A tryptophan on a helix, with a phenylalanine one turn along and a loop tyrosine nearby, gives this site its aromatic character. The target is a cytochrome b5 heme-binding domain-containing protein from yeast, and the binder is a nanobody, numbered sequentially. All structures and effects on binding are computed, not measured, and rest on a model's judgement of the interface.

Target: MTRSQLALYNGEDKPEMYVAIKGYVYDVTSNAKSYGPGKAYHSLVARDCSRMLGMNILNVAKLYPEDGNSATNEPNHRRSEIDTWSVSDLTERQQATVDKWELFFKKRYRIVAVIVDHGFKTV

Starting binder: QVQLQESGGGLVQAGGSLRLSCAASGSTLSDASVGWYRQAPGKQRELVAVILLTLPSYADSVKGRFTISRDNAKNTVYLQMDSLRPEDTAVYYCNAWTLDPSGPDYWGQGTQVTVSS

Predicted starting complex, target first:
């Protein structure tokens, strides 16, 4: 599954709600109380939110408080995609937080796909 | 059986601070979602803050003033309330649940917070 395909699984474009962590896609559709539209954790839905979880941030705009997207030197249309998944530059403590979330999800939700386009440029 | 006990409510002047506690017995809160709700007289109960694992979330009306935190060693979740306003006057309830929608949902009995002008 690509990141663009995952973006459709938000409970509105498609009825399912998916959350990806460290490239594994989890089906959270059964927990609309937490993840439904307008709910506290809906901003994690339909994306790989690893970076958000590591940084304890629910507002995507706050992931890069400096000017713009510094995660890549992609063409301009690629620059509009906010990197919510990259964790290699995070502290050891933040990366341990991502691992804690991955274990937590693995115990509770079924894995339905794997993200295939992390670190590859789109054509 | 999980029991939740809120404490730390009381009367405070506008601009003041209070710290609410939600202590659990009978099970650990370390893997639970824990939320603070409030209900003023004649109003619907509203979510104020929630912490899921390591990640807090806040209602817009309290962002920047309230802080939710978890102390796993004490099996307790806190709500630090700063810059209190009269409109924060309500009964505050602690609520805990697992992410499993079939799992149990637990409520405390509530603690009164009154903010005088």
């Amino acid at each position: 599954m690509t990141r663009s395909q995952l973006a459709l699984y938000n409970g509105e474009d498609k009825p399912e709600m998916y959350v990806a962590i460290k490239g594994y896609v989890y089906d959270v559709t059964s927990n609309a109380k937490s993840y439904g539209p307008g709910k506290a954790y809906h901003s994690l839905v339909a994306r790989d939110c690893s970076r958000m979880l590591g940084m304890n941030i629910l507002n995507v705009a706050k992931l890069y408080p400096e000017d713009g997207n510094s995660a890549t030197n992609e063409p301009n249309h690629r620059r509009s995609e906010i990197d919510t998944w990259s964790v290699s530059d995070l502290t050891e403590r933040q990366q341990a937080t991502v691992d804690k979330w991955e274990l937590f999800f693995k115990k509770r939700y079924r894995i339905v796909a794997v993200i295939v386009d992390h670190g590859f440029k789109t054509v | 059986q999980v029991q939740l006990q809120e404490s730390g409510g009381g009367l405070v002047q506008a601009g003041g601070s209070l710290r609410l506690s939600c202590a659990a017995s009978g099970s650990t809160l370390s893997d639970a979602s824990v939320g603070w709700y409030r209900q003023a007289p004649g109003k619907q109960r509203e979510l104020v803050a929630v912490i899921l694992l390591t990640l807090p979330s806040y209602a817009d009306s309290v962002k920047g003033r309230f802080t939710i935190s978890r102390d796993n060693a004490k099996n307790t979740v806190y709500l630090q309330m700063d810059s209190l306003r009269p409109e924060d006057t309500a009964v505050y309830y602690c609520n805990a649940w697992t992410l499993d929608p079939s799992g149990p949902d637990y409520w405390g009995q509530g603690t009164q917070v009154t903010v005088s002008s």

The binder's CDR2 lays Leu52, Leu53 and Leu55 against the target's aromatic patch of Tyr41, Trp101 and Phe104, while CDR3 reaches toward target Lys33 and Arg108. Each design mutates the template, the best binder so far.

## Design 1: position 97

As long as glutamate is included in place of Trp97, the binder is predicted to outbind the template. Both side chains pack against target Lys33 from CDR3, and binder Leu99 loses its contact with target Tyr109. An acid may suit the lysine's surroundings, but no new salt bridge appears, so the contacts leave the gain unexplained. Glu97 is carried forward.

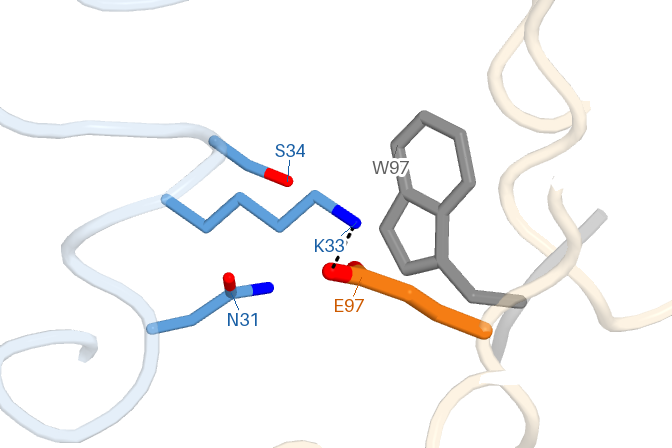
Glutamate (orange) in place of Trp97 (gray), with target Asn31, Lys33 and Ser34 (blue). These views use one predicted model apiece and draw its polar contacts as dashes; the text follows the consensus of the predictions, so the two can differ.

## Design 2: positions 53, 55, 56 and 99

Adding proline in place of Leu53, lysine in place of Leu55, glutamate in place of Pro56 and phenylalanine in place of Leu99 should make predicted binding much weaker. The model finds no reliable pose. In the template, Leu53 and Leu55 both rest on target Trp101; a constrained backbone and a charge may suit that surface poorly, though no mutation is isolated.

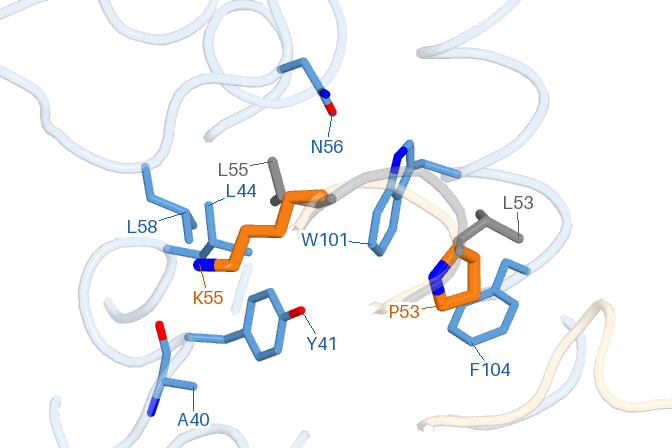
Lysine at 55 and proline at 53, laid onto the template's pose near target Tyr41, Trp101 and Phe104.

## Design 3: positions 31, 52, 55 and 56

What phenylalanine in place of both Asp31 and Leu52, methionine in place of Leu55 and histidine in place of Pro56 produce is far weaker predicted binding. The template's Leu52 and Leu55 make backbone hydrogen bonds to target Tyr41 and pack against it. Their replacements are also hydrophobic, so shape may matter, but without a dependable pose the cause stays open.

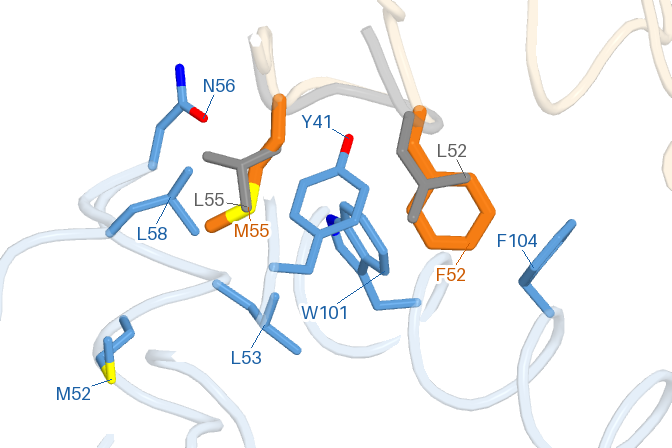
Methionine at 55 and phenylalanine at 52, with target Tyr41, Trp101 and Phe104.

## Design 4: positions 53, 56, 57 and 99

Substituting isoleucine in place of Leu53, valine in place of Pro56, proline in place of Ser57 and arginine in place of Leu99 reduces predicted affinity. Ile53 keeps the leucine's partners, Val56 loses a faint contact, and Pro57 settles onto target Ala40, Tyr41 and Leu58. Arg99 trades packing on target Arg108 for a backbone hydrogen bond. Neighbouring positive charges may be costly, but the contacts show no clear cause.

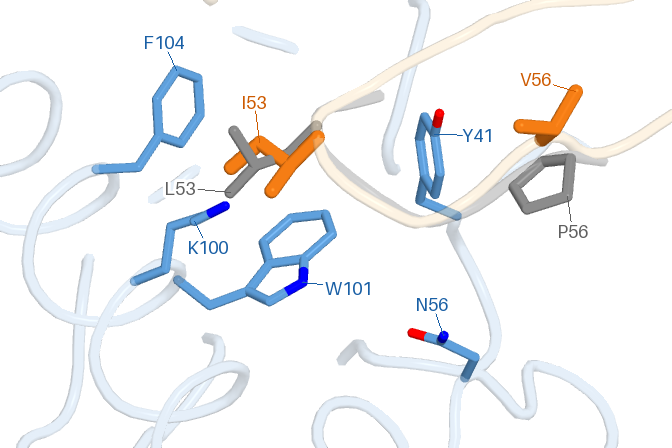
Isoleucine at 53 and valine at 56, with target Tyr41, Lys100, Trp101 and Phe104.

## Design 5: positions 31, 55, 57 and 99

Introducing asparagine in place of both Asp31 and Leu99, tyrosine in place of Leu55 and tryptophan in place of Ser57 sharply decreases predicted affinity. No trustworthy pose emerges. In the template, Leu55 packs on the target loop around Tyr41 and Leu58, while Ser57 only brushes it. A large ring at 55 may crowd that loop, although the mutations cannot be judged separately.

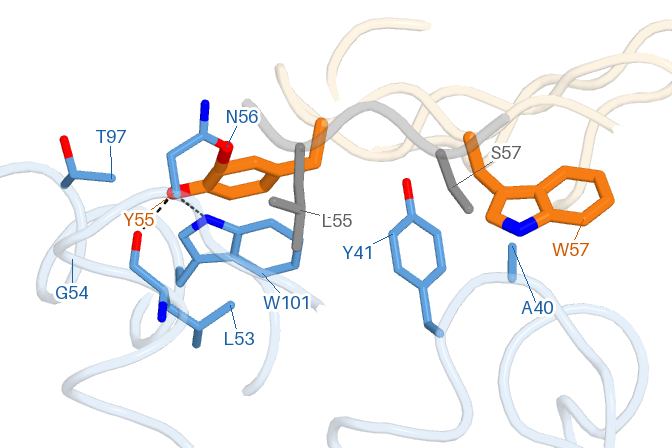
Tyrosine at 55 and tryptophan at 57, with target Ala40, Tyr41, Asn56 and Trp101.

## Design 6: position 103

With serine in place of Gly103, the binder is expected to track the template closely. Neither residue holds a steady contact with the target, so the added hydroxyl in CDR3 apparently has nothing to engage. The template keeps glycine.

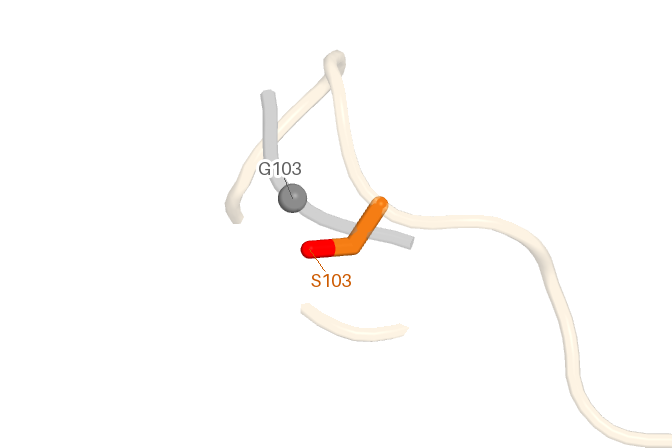
Serine in place of Gly103, with no target residue close enough to draw.

## Design 7: positions 31, 52, 57 and 99

Adding glycine in place of Asp31, phenylalanine in place of Leu52, tyrosine in place of Ser57 and aspartate in place of Leu99 should weaken predicted binding. Phe52 preserves the leucine's contacts, Tyr57 packs on target Ala40 and Leu58, and Asp99 forms a salt bridge with target Arg108. However, position 31 in CDR1 loses its backbone hydrogen bond to that arginine, and binder Leu53 leaves target Lys100. A new ion pair does not guarantee a net gain.

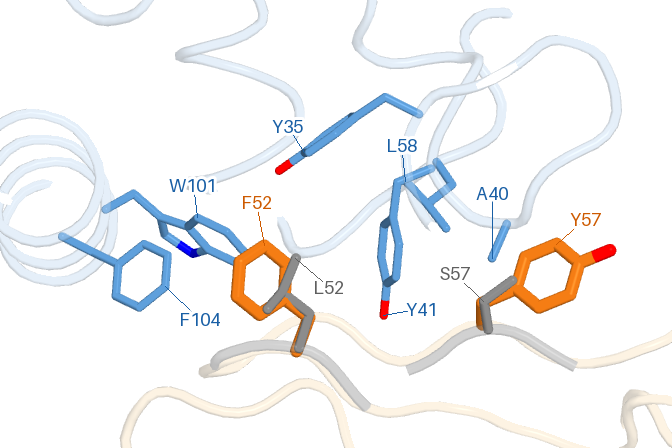
Phenylalanine at 52 and tyrosine at 57, with target Ala40, Tyr41, Leu58 and Trp101.

## Design 8: position 55

What aspartate in place of Leu55 produces is much weaker predicted binding. This mutation alone leaves the model unable to place the binder confidently. The leucine lies against target Tyr41, Asn56, Leu58 and Trp101, a largely nonpolar setting that probably cannot repay a carboxylate for the water it must shed.

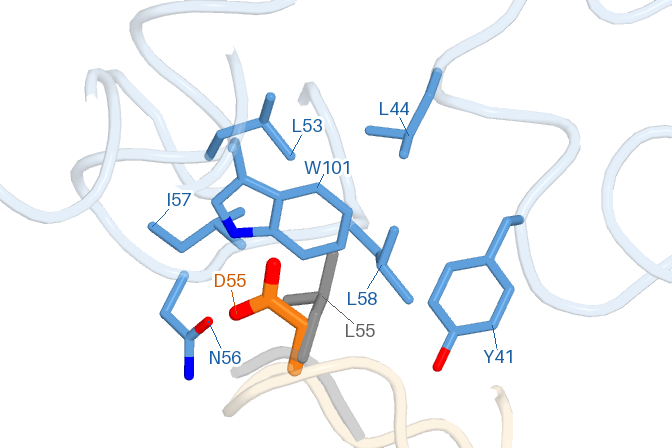
Aspartate at 55, laid onto the template's pose among target Tyr41, Leu44, Leu58 and Trp101.

## Design 9: positions 53, 54, 55 and 57

Substituting phenylalanine in place of Leu53, serine in place of Thr54, aspartate in place of Leu55 and proline in place of Ser57 greatly reduces predicted affinity. Again the pose is uncertain. Asp55 has this effect by itself, so little is learned about the other CDR2 mutations, except that they do not rescue it.

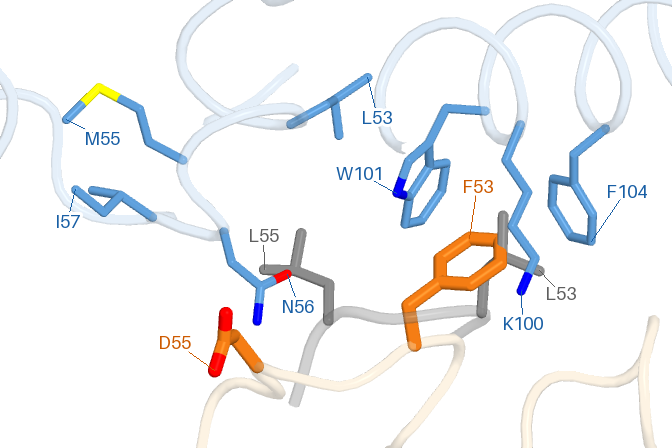
Aspartate at 55 and phenylalanine at 53, laid onto the template's pose near target Asn56, Trp101 and Phe104.

## Design 10: positions 54, 99, 100 and 102

Introducing serine in place of Thr54, asparagine in place of Leu99, glutamate in place of Asp100 and aspartate in place of Ser102 increases predicted affinity. Ser54 keeps the hydrogen bond to target Asn56 but gives up the one to Trp101, along with packing on Thr97. Asn99 leaves target Arg108 to hydrogen-bond with Asn31 and Ser34 and pack on Phe104. Positions 100 and 102 make no lasting contact, before or after. The amide's new bonds are a plausible source of the gain, though unproven. All four mutations enter the template.

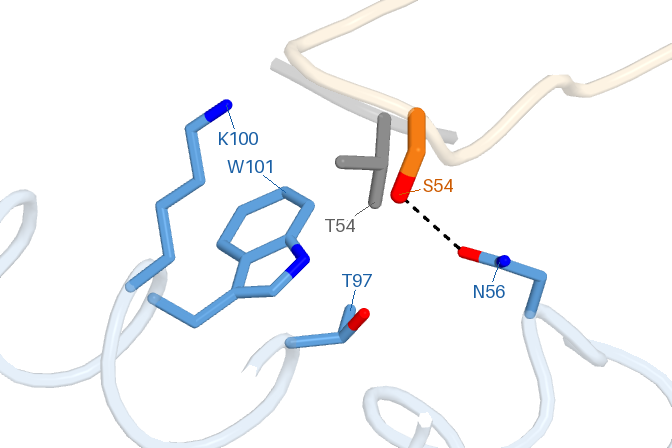
Serine in place of Thr54, with target Asn56, Thr97, Lys100 and Trp101.

## Design 11: position 97

As long as tyrosine stands in place of Glu97, the binder is predicted to outbind the template. The ring keeps the packing on target Lys33 and also reaches Asn31. Charge is thus unnecessary here; tyrosine may simply fit this polar edge better than glutamate or the bulkier tryptophan. Tyr97 is carried forward.

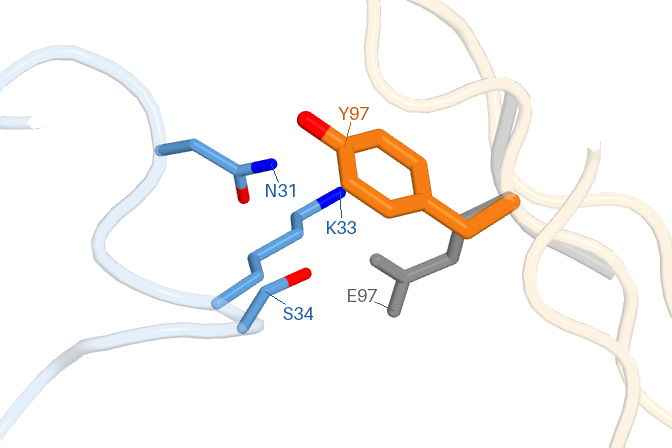
Tyrosine in place of Glu97, with target Asn31, Lys33 and Ser34.

## Design 12: position 57

Adding tryptophan in place of Ser57 should make little difference to predicted binding. In this template the serine hydrogen-bonds to the backbone of target Ala40 and packs on Ala40 and Tyr41. The indole instead packs on Ala40 and Leu58, apparently an even exchange of polar contact for nonpolar. Serine stays.

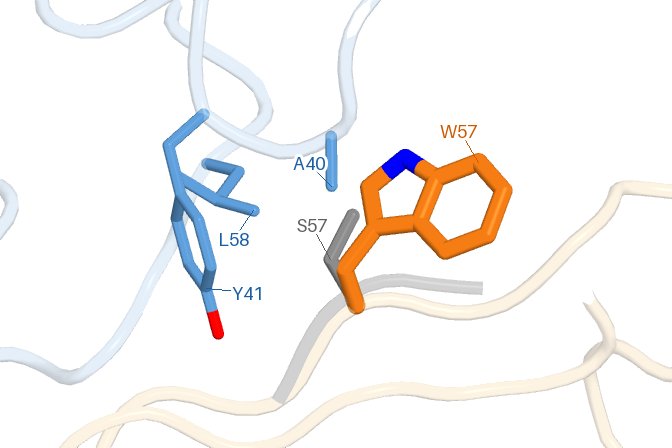
Tryptophan in place of Ser57, with target Ala40, Tyr41 and Leu58.

## Design 13: position 31

What asparagine in place of Asp31 produces is essentially unaltered predicted binding. The amide still packs on target Phe104 but loses the aspartate's salt bridge and packing with Arg108, while binder Leu53 regains target Lys100. The ion pair may be worth little, or its loss may be offset. Aspartate is retained.

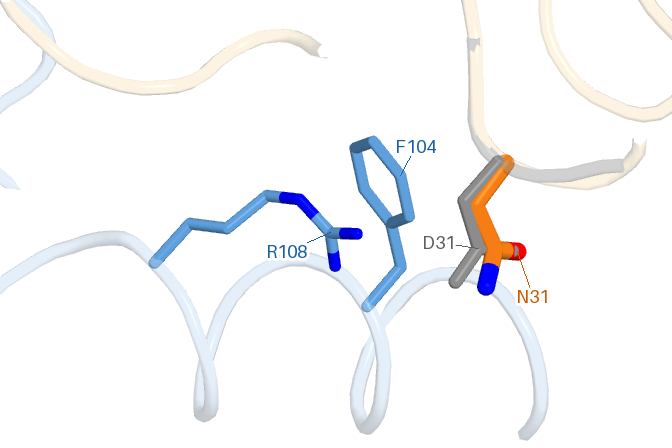
Asparagine in place of Asp31, with target Phe104 and Arg108.

## Design 14: position 55

The substitution of alanine in place of Leu55 reduces predicted affinity. The template's leucine touches target Tyr41, Leu44, Asn56, Ile57, Leu58 and Trp101. Alanine keeps the backbone hydrogen bond to Tyr41 but packs only on Trp101, and binder Ser57 also slips off Tyr41. A methyl group probably leaves this pocket underfilled.

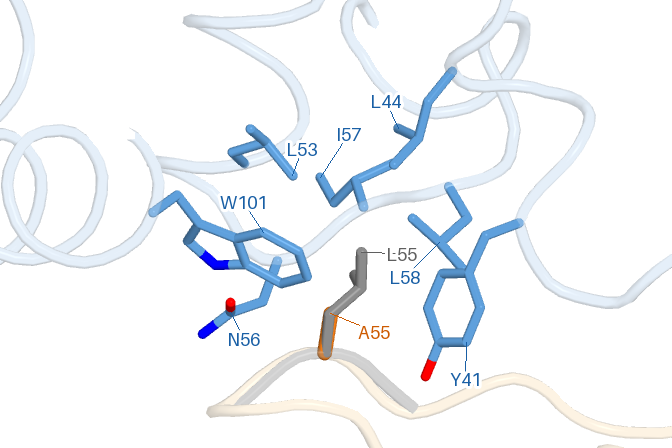
Alanine in place of Leu55, with target Tyr41, Leu44, Ile57, Leu58 and Trp101.

## Design 15: position 53

Introducing isoleucine in place of Leu53 leaves predicted affinity about unchanged. Both isomers cover target Trp101 and Phe104, and isoleucine adds Lys100 to no evident benefit. This helical surface seems indifferent to where the side chain branches. The template keeps leucine.

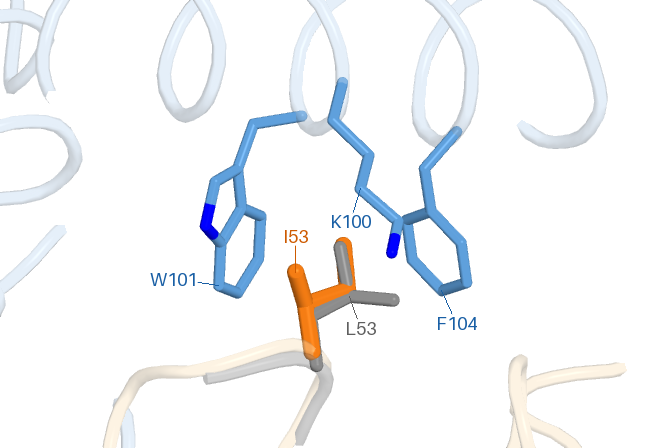
Isoleucine in place of Leu53, with target Lys100, Trp101 and Phe104.

## Design 16: position 55

As long as phenylalanine is included in place of Leu55, the binder is expected to underperform the template. The ring keeps most of the leucine's contacts, exchanging target Leu44 for target Leu53, and binder Ser54 now bonds to target Asn56 through its backbone instead of its side chain. That shift suggests the pocket accepts a flat ring only with some rearrangement. Leucine stays.

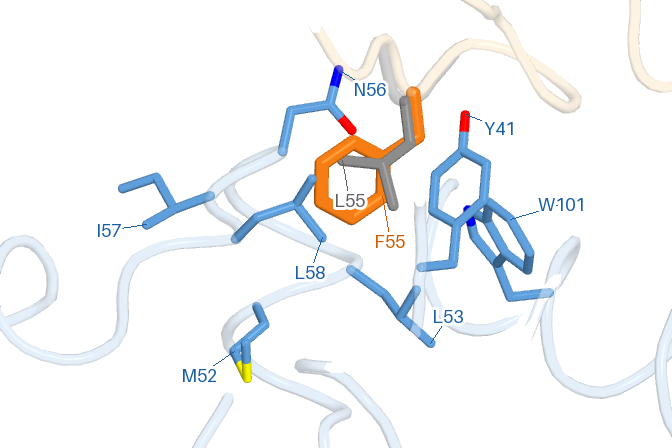
Phenylalanine in place of Leu55, with target Tyr41, Leu53, Asn56, Leu58 and Trp101.

## What the target wants

The best binder is design 11, carrying Ser54, Tyr97, Asn99, Glu100 and Asp102. Its interface is confidently modelled, and its predicted binding far exceeds that of the starting design.

Final binder: QVQLQESGGGLVQAGGSLRLSCAASGSTLSDASVGWYRQAPGKQRELVAVILLSLPSYADSVKGRFTISRDNAKNTVYLQMDSLRPEDTAVYYCNAYTNEPDGPDYWGQGTQVTVSS

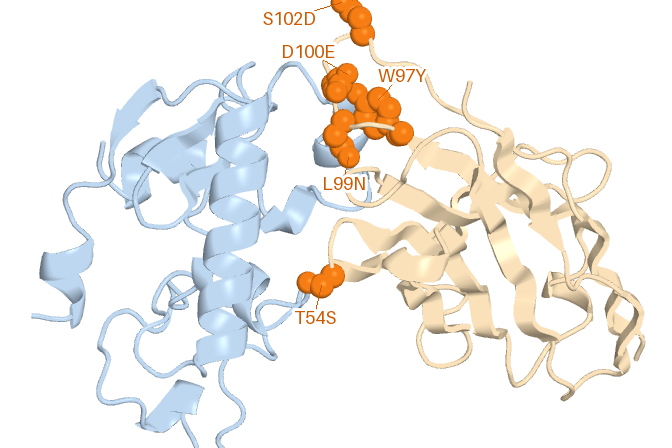
The final complex, with the target pale blue, the binder pale orange and the mutated side chains as orange spheres.

The predictions favor a hydrophobic CDR2 on the target's Tyr41, Trp101 and Phe104. Binder Leu55 is the most demanding position tested: alanine and phenylalanine both cost predicted affinity, and aspartate costs far more. Val50 and Leu52 pack on target Tyr41, which also takes backbone hydrogen bonds from positions 52 and 55. Position 53 accepts leucine or isoleucine.

Around this core, the predictions favor Tyr97 against target Asn31 and Lys33 and, as part of a group, Ser54 bonded to target Asn56 and Asn99 bonded to Asn31 and Ser34. Binder Asp105 pairs with target Lys33 but is untested, while positions 31, 57 and 103 tolerate the single mutations tried. What the predictions discourage is changing the size or charge of Leu55, or remodelling several CDR2 positions at once.